# Redesigning an antibody Fv against a Weissella KTSC domain-containing protein

The starting design was an antibody Fv modelled against a largely helical face of a KTSC domain-containing protein from Weissella. All structures and effects on binding described here came from computational prediction, not laboratory measurement.

Target sequence: MEWIPVVSSNLNAIYYDAADSTIYINFKNGTAYAYPNTSIELFNDLLSAPSKGQFHHLYIKHLPYRRIS

Starting design: VH: QVQLQQSGPELEKPGASVKISCKASGYTFTNYVFNWVKQSHGKSLEWIGLINAGSGYTSYNQKFRGKATLTVDKSSSTAYMDLLSLTSEDSAVYFCARFDPRSMSLAYWGSGTPVTVSS VL: DIELTQSPAIMSASPGEKVTMTCSASSSVNYMHWYQQKSGTSPKRWIYDTSKLASGVPGRFSGSGSGNSYSLTISSVEAEDDATYYCQQFDNLKSTFGSGTKVEIK

Predicted structure:
């Protein structure tokens, strides 16, 4: 799993696994989450967003998830 | 191609309510975050609030809490704004606009819905 | 709760002149967006992420700034640039607009 570091007040790194269609987010508080059934387009939008914390809150936080750490 | 089609002009009396619609054409309505913007004649733009069409999450300008209520109807791909207890100060053009998720800028705008509250 | 103050409120320019308008934020922000609105029409995204031109925007437009101070510059104004320009930011899940700069081309 190759995490992409990001500049954010809340997010530390993000990753997309095309094989399982899942966005992974690592937060600065040490937690990490998997969001299955998400598109590469949504991930690219997250990657490009000027505030990834706001993007997560608006577009991702309410999606189905599982905690992975 | 994303297009936002707003409902037509409204003429209302003080104390009435009005519901303005913003119908999205295109692919994935539930991925959209809709913003609403007020512009009184000869005045600047005022942000009213936003709604995530998929989750129903809303964020409001404090000034418009109790005045505006944002909703969506997924089956018709339409975002709505209700304006309550109309006064002459609510006379304005109301725009819906959609975020570009990559920038959080308002890349797509409806044509606006004029609302006139008669005195 | 960020306030955006645009300056000047109104300016006049002759074709070919360079004009610059500013947008001052009450708290530091990371980006600024700009919209052009002509009378009787919807606003159009003009500049986003501080310096990126929206599709179809002429190259004579540029944006710059950081922190509390952002600007939009037209290197050589043309008659079609007669419009009001608004800055806008989105922070803490809320958006605000500046009061606008009206550019009148003589």
């Amino acid at each position: 799993m190759e995490w992409i570091p990001v500049v954010s007040s809340n997010l530390n790194a993000i990753y997309y696994d095309a094989a399982d269609s899942t966005i992974y987010i690592n937060f600065k508080n040490g937690t990490a989450y998997a969001y299955p059934n998400t598109s590469i387009e949504l991930f690219n939008d997250l990657l490009s967003a000027p505030s990834k914390g706001q993007f997560h809150h608006l577009y991702i936080k309410h999606l189905p998830y599982r905690r992975i750490s | 191609q994303v297009q936002l089609q707003q409902s037509g002009p409204e003429l209302e009396k003080p104390g009435a309510s009005v519901k303005i619609s913003c119908k999205a054409s295109g692919y994935t309505f539930t991925n959209y975050v809709f913003n609403w913007v007020k512009q009184s004649h000869g005045k600047s733009l005022e942000w009213i609030g936003l709604i995530n069409a998929g989750s129903g999450y809303t964020s409001y300008n404090q000034k418009f809490r109790g005045k505006a209520t944002l909703t969506v109807d997924k089956s018709s791909s339409t975002a709505y704004m209700d304006l309550l207890s109309l006064t002459s100060e609510d006379s304005a053009v109301y725009f819906c606009a959609r975020f570009d998720p990559r920038s959080m800028s308002l890349a797509y705008w409806g044509s606006g819905t004029p609302v006139t509250v008669s005195s | 709760d960020i306030e955006l103050t645009q300056s000047p409120a109104i300016m006049s320019a002759s074709p070919g002149e360079k004009v610059t308008m500013t947008c001052s934020a009450s708290s530091s922000v990371n980006y600024m967006h700009w919209y052009q609105q002509k009378s009787g029409t919807s606003p159009k995204r003009w500049i986003y992420d501080t310096s990126k031109l929206a599709s179809g925007v002429p190259g004579r437009f540029s944006g710059s700034g950081s922190g509390n101070s952002y600007s939009l510059t037209i290197s050589s104004v043309e008659a079609e640039d007669d419009a009001t320009y608004y800055c806008q930011q989105f922070d803490n899940l809320k958006s605000t607009f500046g009061s606008g700069t009206k550019v009148e081309i003589k």

Numbering runs sequentially along each chain. Heavy-chain Leu50, Tyr57, Phe99 and Met104 and light-chain Phe90 and Leu93 surrounded target Leu58, whose backbone hydrogen-bonded to heavy-chain Asn52. Heavy-chain Val33 and Pro101 lay against target Tyr59, and heavy-chain Arg102 formed a salt bridge with target Asp45. Light-chain Tyr31 rested on target Pro50, while the backbones of light-chain Phe90, Asn92 and Leu93 hydrogen-bonded to target Gln54.

## Round 1

Heavy-chain valine 33 to serine, leucine 50 to phenylalanine and phenylalanine 99 to histidine, with light-chain phenylalanine 90 to proline, were together predicted to be deleterious. The original side chains had all touched target Leu58 or Tyr59, and the variant could not be placed reliably. Polar replacements may have suited this hydrophobic patch poorly. The starting design remained the working design.

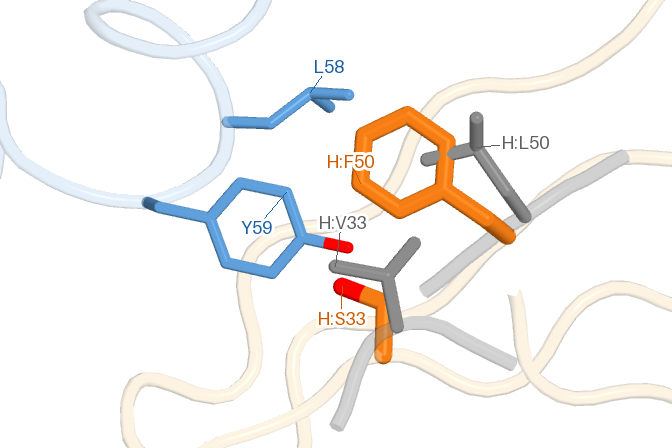
Heavy-chain leucine 50 to phenylalanine and valine 33 to serine, overlaid on the earlier pose near target Leu58 and Tyr59, with old side chains gray, new ones orange and target residues blue. Only one of the repeated predictions is pictured each time, with dashes for its possible hydrogen bonds; the text counts only contacts that most of the models share.

## Round 2

Swapping heavy-chain asparagine 31 to tyrosine, in CDR-H1, was predicted to be neutral. The asparagine had only grazed target Tyr59, whereas the tyrosine lay against target Leu42 and Tyr59 and hydrogen-bonded to Asp45. These added contacts did not explain the unchanged result, and the swap was not kept.

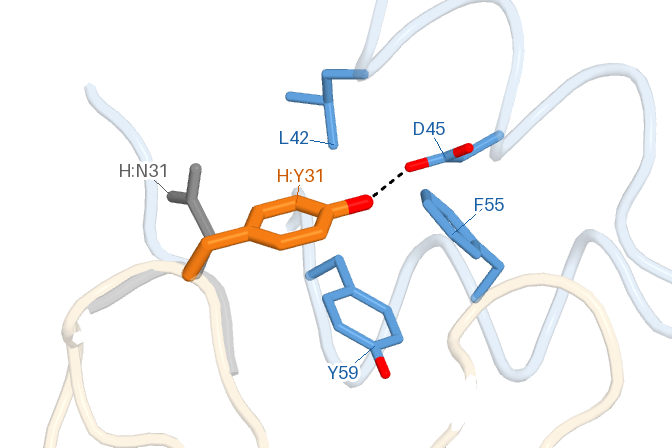
Heavy-chain asparagine 31 to tyrosine, with target Leu42, Asp45, Phe55 and Tyr59.

## Round 3

This round combined heavy-chain asparagine 52 to methionine, tyrosine 57 to serine and serine 103 to aspartate with light-chain leucine 93 to histidine. Predicted to be deleterious, the set was dropped. Its placement was uncertain, but methionine probably could not replace the hydrogen bond to the target Leu58 backbone, nor serine the ring that had covered target His57 and Leu58.

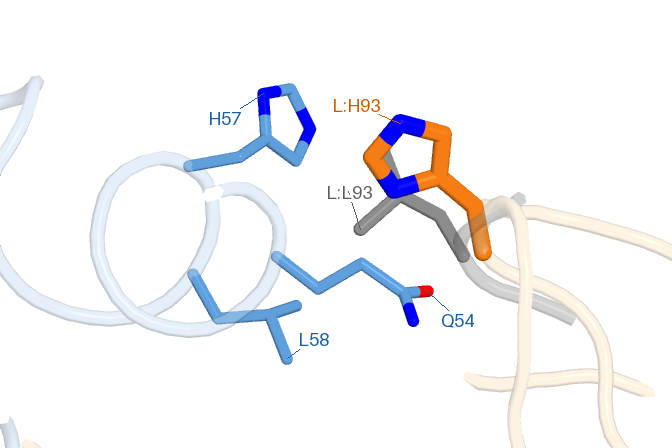
Light-chain leucine 93 to histidine, beside target Gln54, His57 and Leu58.

## Round 4

A deleterious effect was predicted for heavy-chain leucine 50 to tyrosine and serine 55 to threonine, with light-chain aspartate 49 to glycine and phenylalanine 90 to lysine. No dependable binding geometry emerged, and the working design stood. One plausible cost was putting a charge where an aromatic ring had met target Gln54 and Leu58.

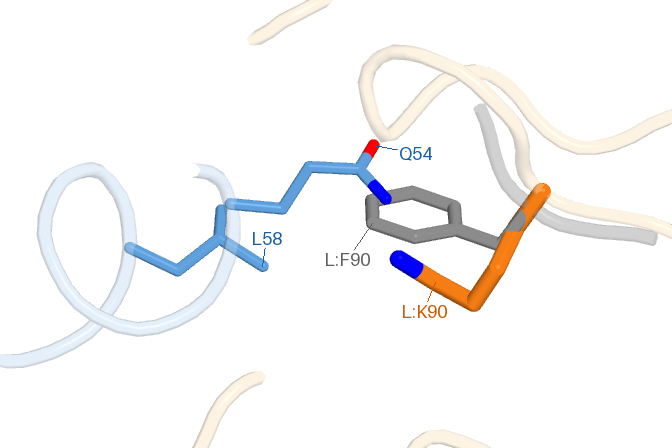
Light-chain phenylalanine 90 to lysine, overlaid on the earlier pose beside target Gln54 and Leu58.

## Round 5

Heavy-chain leucine 50 to phenylalanine, tyrosine 57 to phenylalanine, phenylalanine 99 to leucine and serine 103 to tyrosine were jointly predicted to be deleterious and were discarded. The first three positions had all touched target Leu58. They stayed hydrophobic, yet the docking became uncertain, suggesting that shape also mattered.

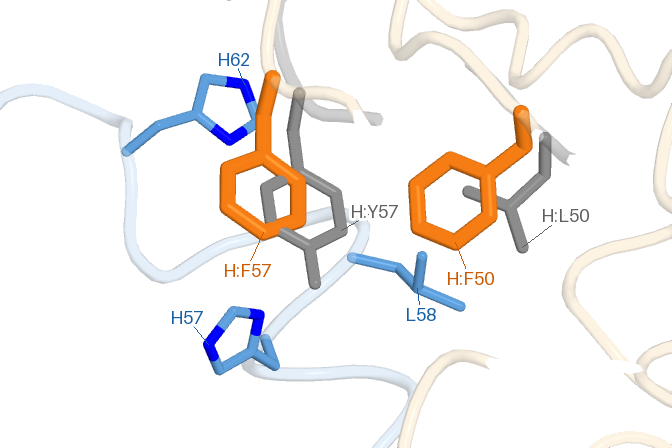
Heavy-chain tyrosine 57 to phenylalanine and leucine 50 to phenylalanine, near target His57, Leu58 and His62.

## Round 6

Heavy-chain alanine 53 to asparagine, tyrosine 57 to phenylalanine and phenylalanine 99 to asparagine accompanied light-chain asparagine 92 to serine. The combination was predicted to be deleterious and was set aside. Removing the heavy-chain Phe99 ring from target Leu58 may have contributed, though the modelled complex was too uncertain to show this.

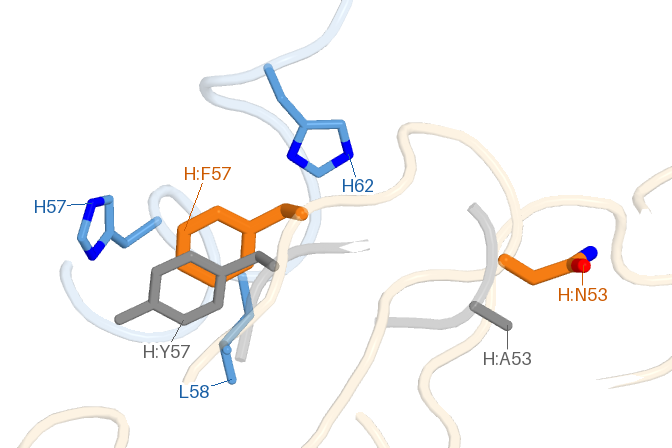
Heavy-chain tyrosine 57 to phenylalanine and alanine 53 to asparagine, with target His57, Leu58 and His62.

## Round 7

Heavy-chain methionine 104 to phenylalanine, in CDR-H3, was predicted to be strongly beneficial. Methionine had touched target Gln54, Phe55, Leu58 and Tyr59; phenylalanine kept the first three and reached Pro50 instead of Tyr59. A broad, rigid ring probably filled this mostly nonpolar site better, outweighing the loss of the backbone hydrogen bond from light-chain Phe90 to target Gln54. This became the working design.

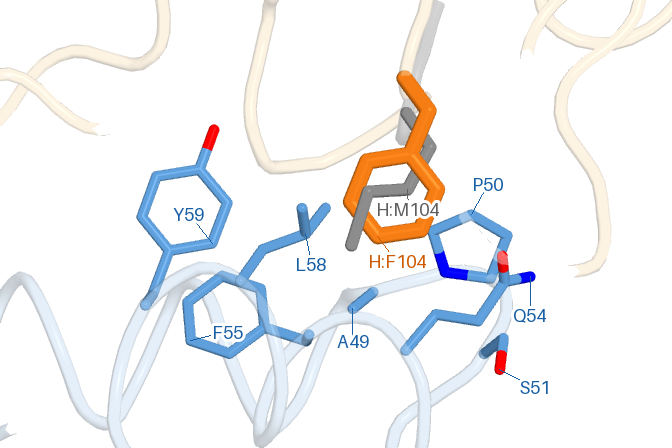
Heavy-chain methionine 104 to phenylalanine, among target Pro50, Gln54, Phe55, Leu58 and Tyr59.

## Round 8

For heavy-chain proline 101 to asparagine, arginine 102 to lysine and phenylalanine 104 to proline, with light-chain leucine 93 to tyrosine, the predicted effect was strongly deleterious. The variant had no trustworthy placement and was dropped. Likely costs included losing the newly added ring and replacing the arginine that had spanned target Asn44, Asp45 and Ser48.

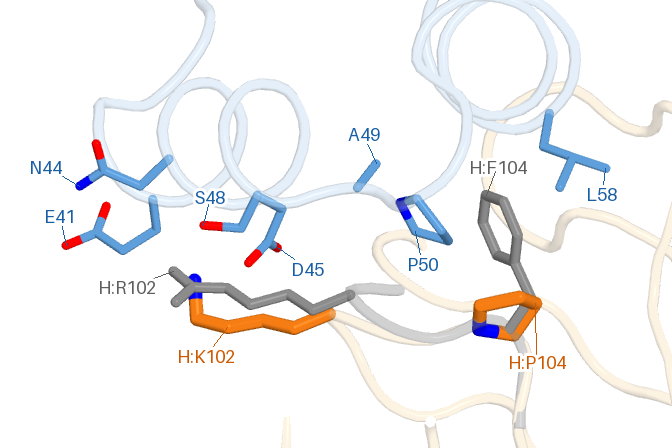
Heavy-chain arginine 102 to lysine and phenylalanine 104 to proline, overlaid on the earlier pose near target Asp45, Ser48, Pro50 and Leu58.

## Round 9

Heavy-chain asparagine 31 to serine, glycine 54 to aspartate and proline 101 to arginine, with light-chain tyrosine 31 to phenylalanine, were predicted to be beneficial, and all were carried forward.

Where proline had simply rested against target Asp45 and Tyr59, arginine formed a salt bridge with Asp45 and lay along Leu42, Phe55 and Tyr59, plausibly suiting both its charged tip and its long stem. Heavy-chain Ser31 and Asp54 only brushed the target, and light-chain Phe31 stayed on target Pro50. Light-chain Phe90 regained its hydrogen bond, while heavy-chain Leu50 and Tyr57 lost contact with target Leu58 and His62, respectively. This round alone could not apportion the credit.

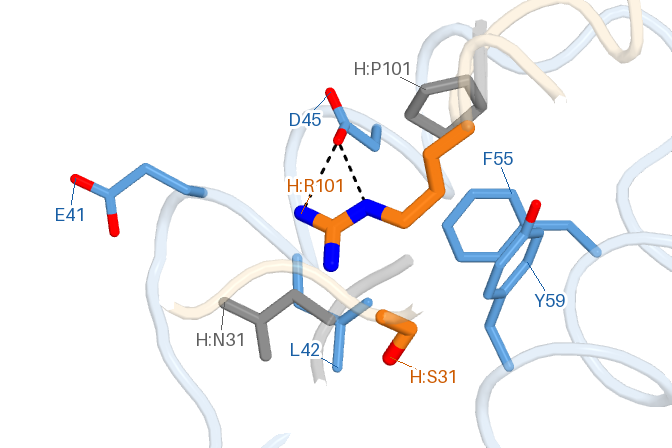
Heavy-chain proline 101 to arginine and asparagine 31 to serine, near target Leu42, Asp45, Phe55 and Tyr59.

## Round 10

Reverting light-chain phenylalanine 31 to tyrosine, in CDR-L1, was predicted to be strongly deleterious. Either ring sat on target Pro50, but with tyrosine the backbone hydrogen bond between light-chain Phe90 and target Gln54 disappeared. The hydroxyl may have shifted the light chain, although tyrosine and that bond had coexisted in the starting design, so the effect seemed to depend on context. Phenylalanine stayed.

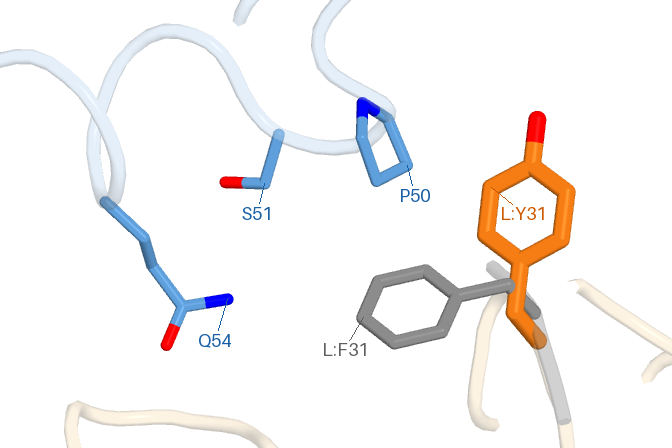
Light-chain phenylalanine 31 to tyrosine, beside target Pro50, Ser51 and Gln54.

## Round 11

Heavy-chain arginine 101 to proline and phenylalanine 104 to methionine came with light-chain asparagine 92 to serine and lysine 94 to leucine. The set was predicted to be strongly deleterious and was rejected. Proline gave up the salt bridge to target Asp45 and contact with Leu42 and Phe55, while methionine fell short of target Pro50, Ser51 and Leu58. Contacts at the light-chain positions were unchanged, making the reversions the likelier cause.

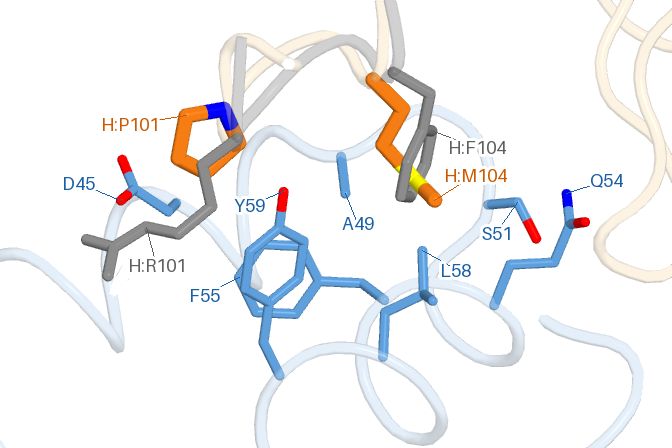
Heavy-chain phenylalanine 104 to methionine and arginine 101 to proline, with target Asp45, Gln54, Phe55, Leu58 and Tyr59.

## Round 12

Heavy-chain aspartate 100 to arginine and serine 103 to aspartate, plus light-chain asparagine 30 to aspartate and asparagine 92 to serine, were predicted to be beneficial and entered the working design. Heavy-chain Asp103 settled against target Pro50, which serine had only skimmed, and light-chain Ser92 preserved the backbone hydrogen bond to target Gln54. Light-chain Asp30 remained peripheral, and heavy-chain Arg100 made no consistent target contact. These modest changes did not clearly explain the gain.

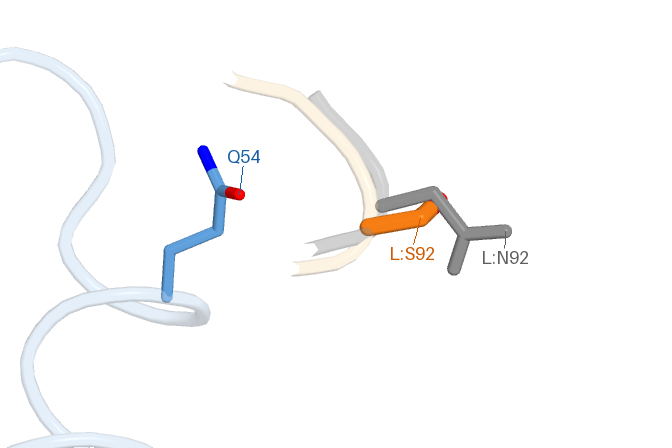
Light-chain asparagine 92 to serine, next to target Gln54.

## Round 13

On its own, light-chain leucine 93 to tryptophan, in CDR-L3, was predicted to be strongly deleterious. Tryptophan kept the backbone bond to target Gln54 and added a hydrogen bond to His57, but no longer packed against Gln54. Heavy-chain Phe104 also lost contact with target Pro50. The bulky indole may have disturbed the wider fit, and leucine was retained.

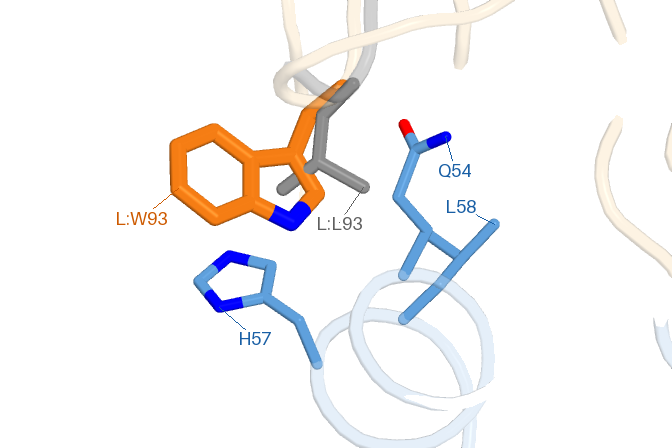
Light-chain leucine 93 to tryptophan, with target Gln54, His57 and Leu58.

## Round 14

Together, heavy-chain valine 33 to tryptophan, tyrosine 57 to arginine and arginine 102 to histidine, with light-chain phenylalanine 90 to tryptophan, were predicted to be strongly deleterious. The complex could not be modelled reliably, and nothing was kept. The tryptophans may have crowded target Leu58, and a shorter, mostly uncharged histidine was unlikely to sustain the salt bridge to target Asp45.

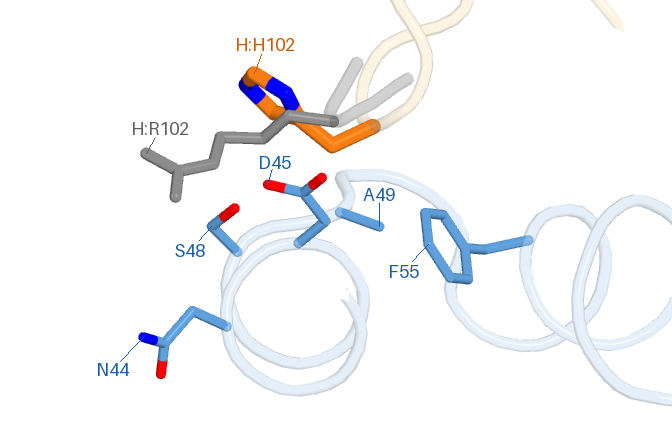
Heavy-chain arginine 102 to histidine, near target Asn44, Asp45 and Ser48.

## Round 15

The swaps were heavy-chain tyrosine 57 to asparagine and arginine 101 to tyrosine, with light-chain aspartate 49 to isoleucine and leucine 93 to serine. Their predicted effect was strongly deleterious, leaving the working design unchanged. The binding geometry was unresolved, but the set removed a charged partner of target Asp45 and shrank both side chains that had covered target His57, either of which could have mattered.

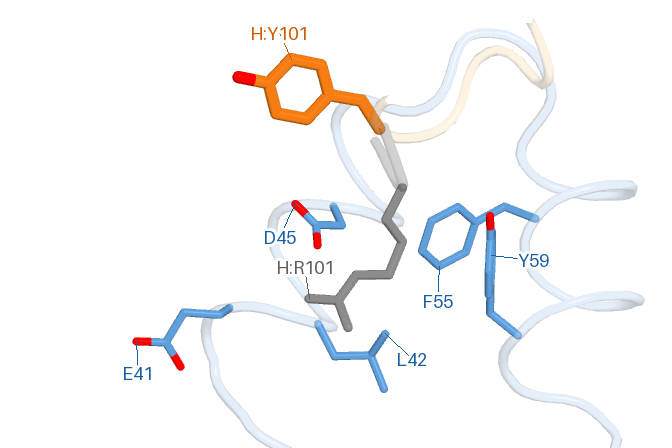
Heavy-chain arginine 101 to tyrosine, among target Leu42, Asp45, Phe55 and Tyr59.

## Round 16

Changing heavy-chain valine 33 to methionine, in CDR-H1, was predicted to be deleterious. Both residues touched target Leu58 and Tyr59. With methionine, light-chain Leu93 gained contact with target Leu58, but heavy-chain Phe99 and Phe104 lost theirs with target Leu58 and Tyr59, respectively. The longer side chain perhaps displaced these rings. Valine was kept.

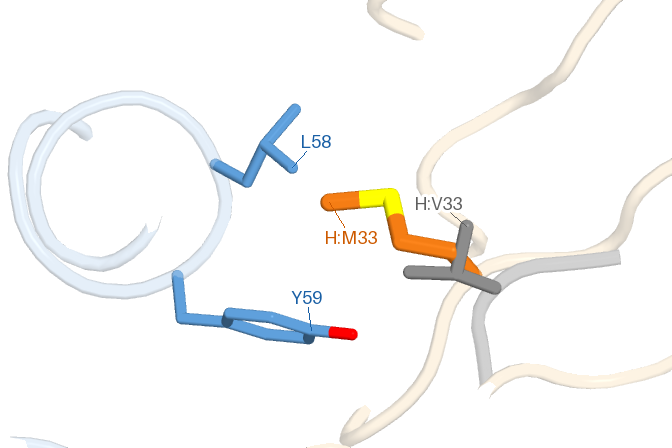
Heavy-chain valine 33 to methionine, beside target Leu58 and Tyr59.

## The final design and what the predictions favored

The best design emerged from round 12 and carried the swaps of rounds 7, 9 and 12. It was predicted to be far better than the start, with a confidently modelled interface.

Final design: VH: QVQLQQSGPELEKPGASVKISCKASGYTFTSYVFNWVKQSHGKSLEWIGLINADSGYTSYNQKFRGKATLTVDKSSSTAYMDLLSLTSEDSAVYFCARFRRRDFSLAYWGSGTPVTVSS VL: DIELTQSPAIMSASPGEKVTMTCSASSSVDFMHWYQQKSGTSPKRWIYDTSKLASGVPGRFSGSGSGNSYSLTISSVEAEDDATYYCQQFDSLKSTFGSGTKVEIK

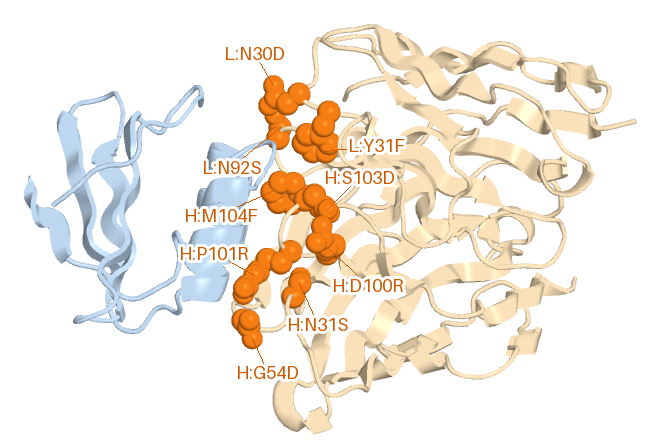
The whole final complex, with the target pale blue, the binder pale orange and side chains that differ from the start as orange spheres.

The predictions favored a close hydrophobic fit around target Leu58 and Tyr59, built from compact heavy-chain Val33 and the rings of heavy-chain Tyr57, Phe99 and Phe104 and light-chain Phe90. Heavy-chain Arg101 and Arg102 supplied positive charge at target Asp45, though neither was tested alone. Heavy-chain Asn52 hydrogen-bonded to the target Leu58 backbone, and the light-chain backbone at 90, 92 and 93 held target Gln54. Single swaps gave the clearest support to phenylalanine at heavy-chain 104 and light-chain 31, both against target Pro50, and to leucine at light-chain 93.

The predictions disfavored methionine at heavy-chain 33, tryptophan at light-chain 93 and a restored hydroxyl at light-chain 31. They also went against replacing several residues around target Leu58 at once, favoring designs that left that cluster's packing intact.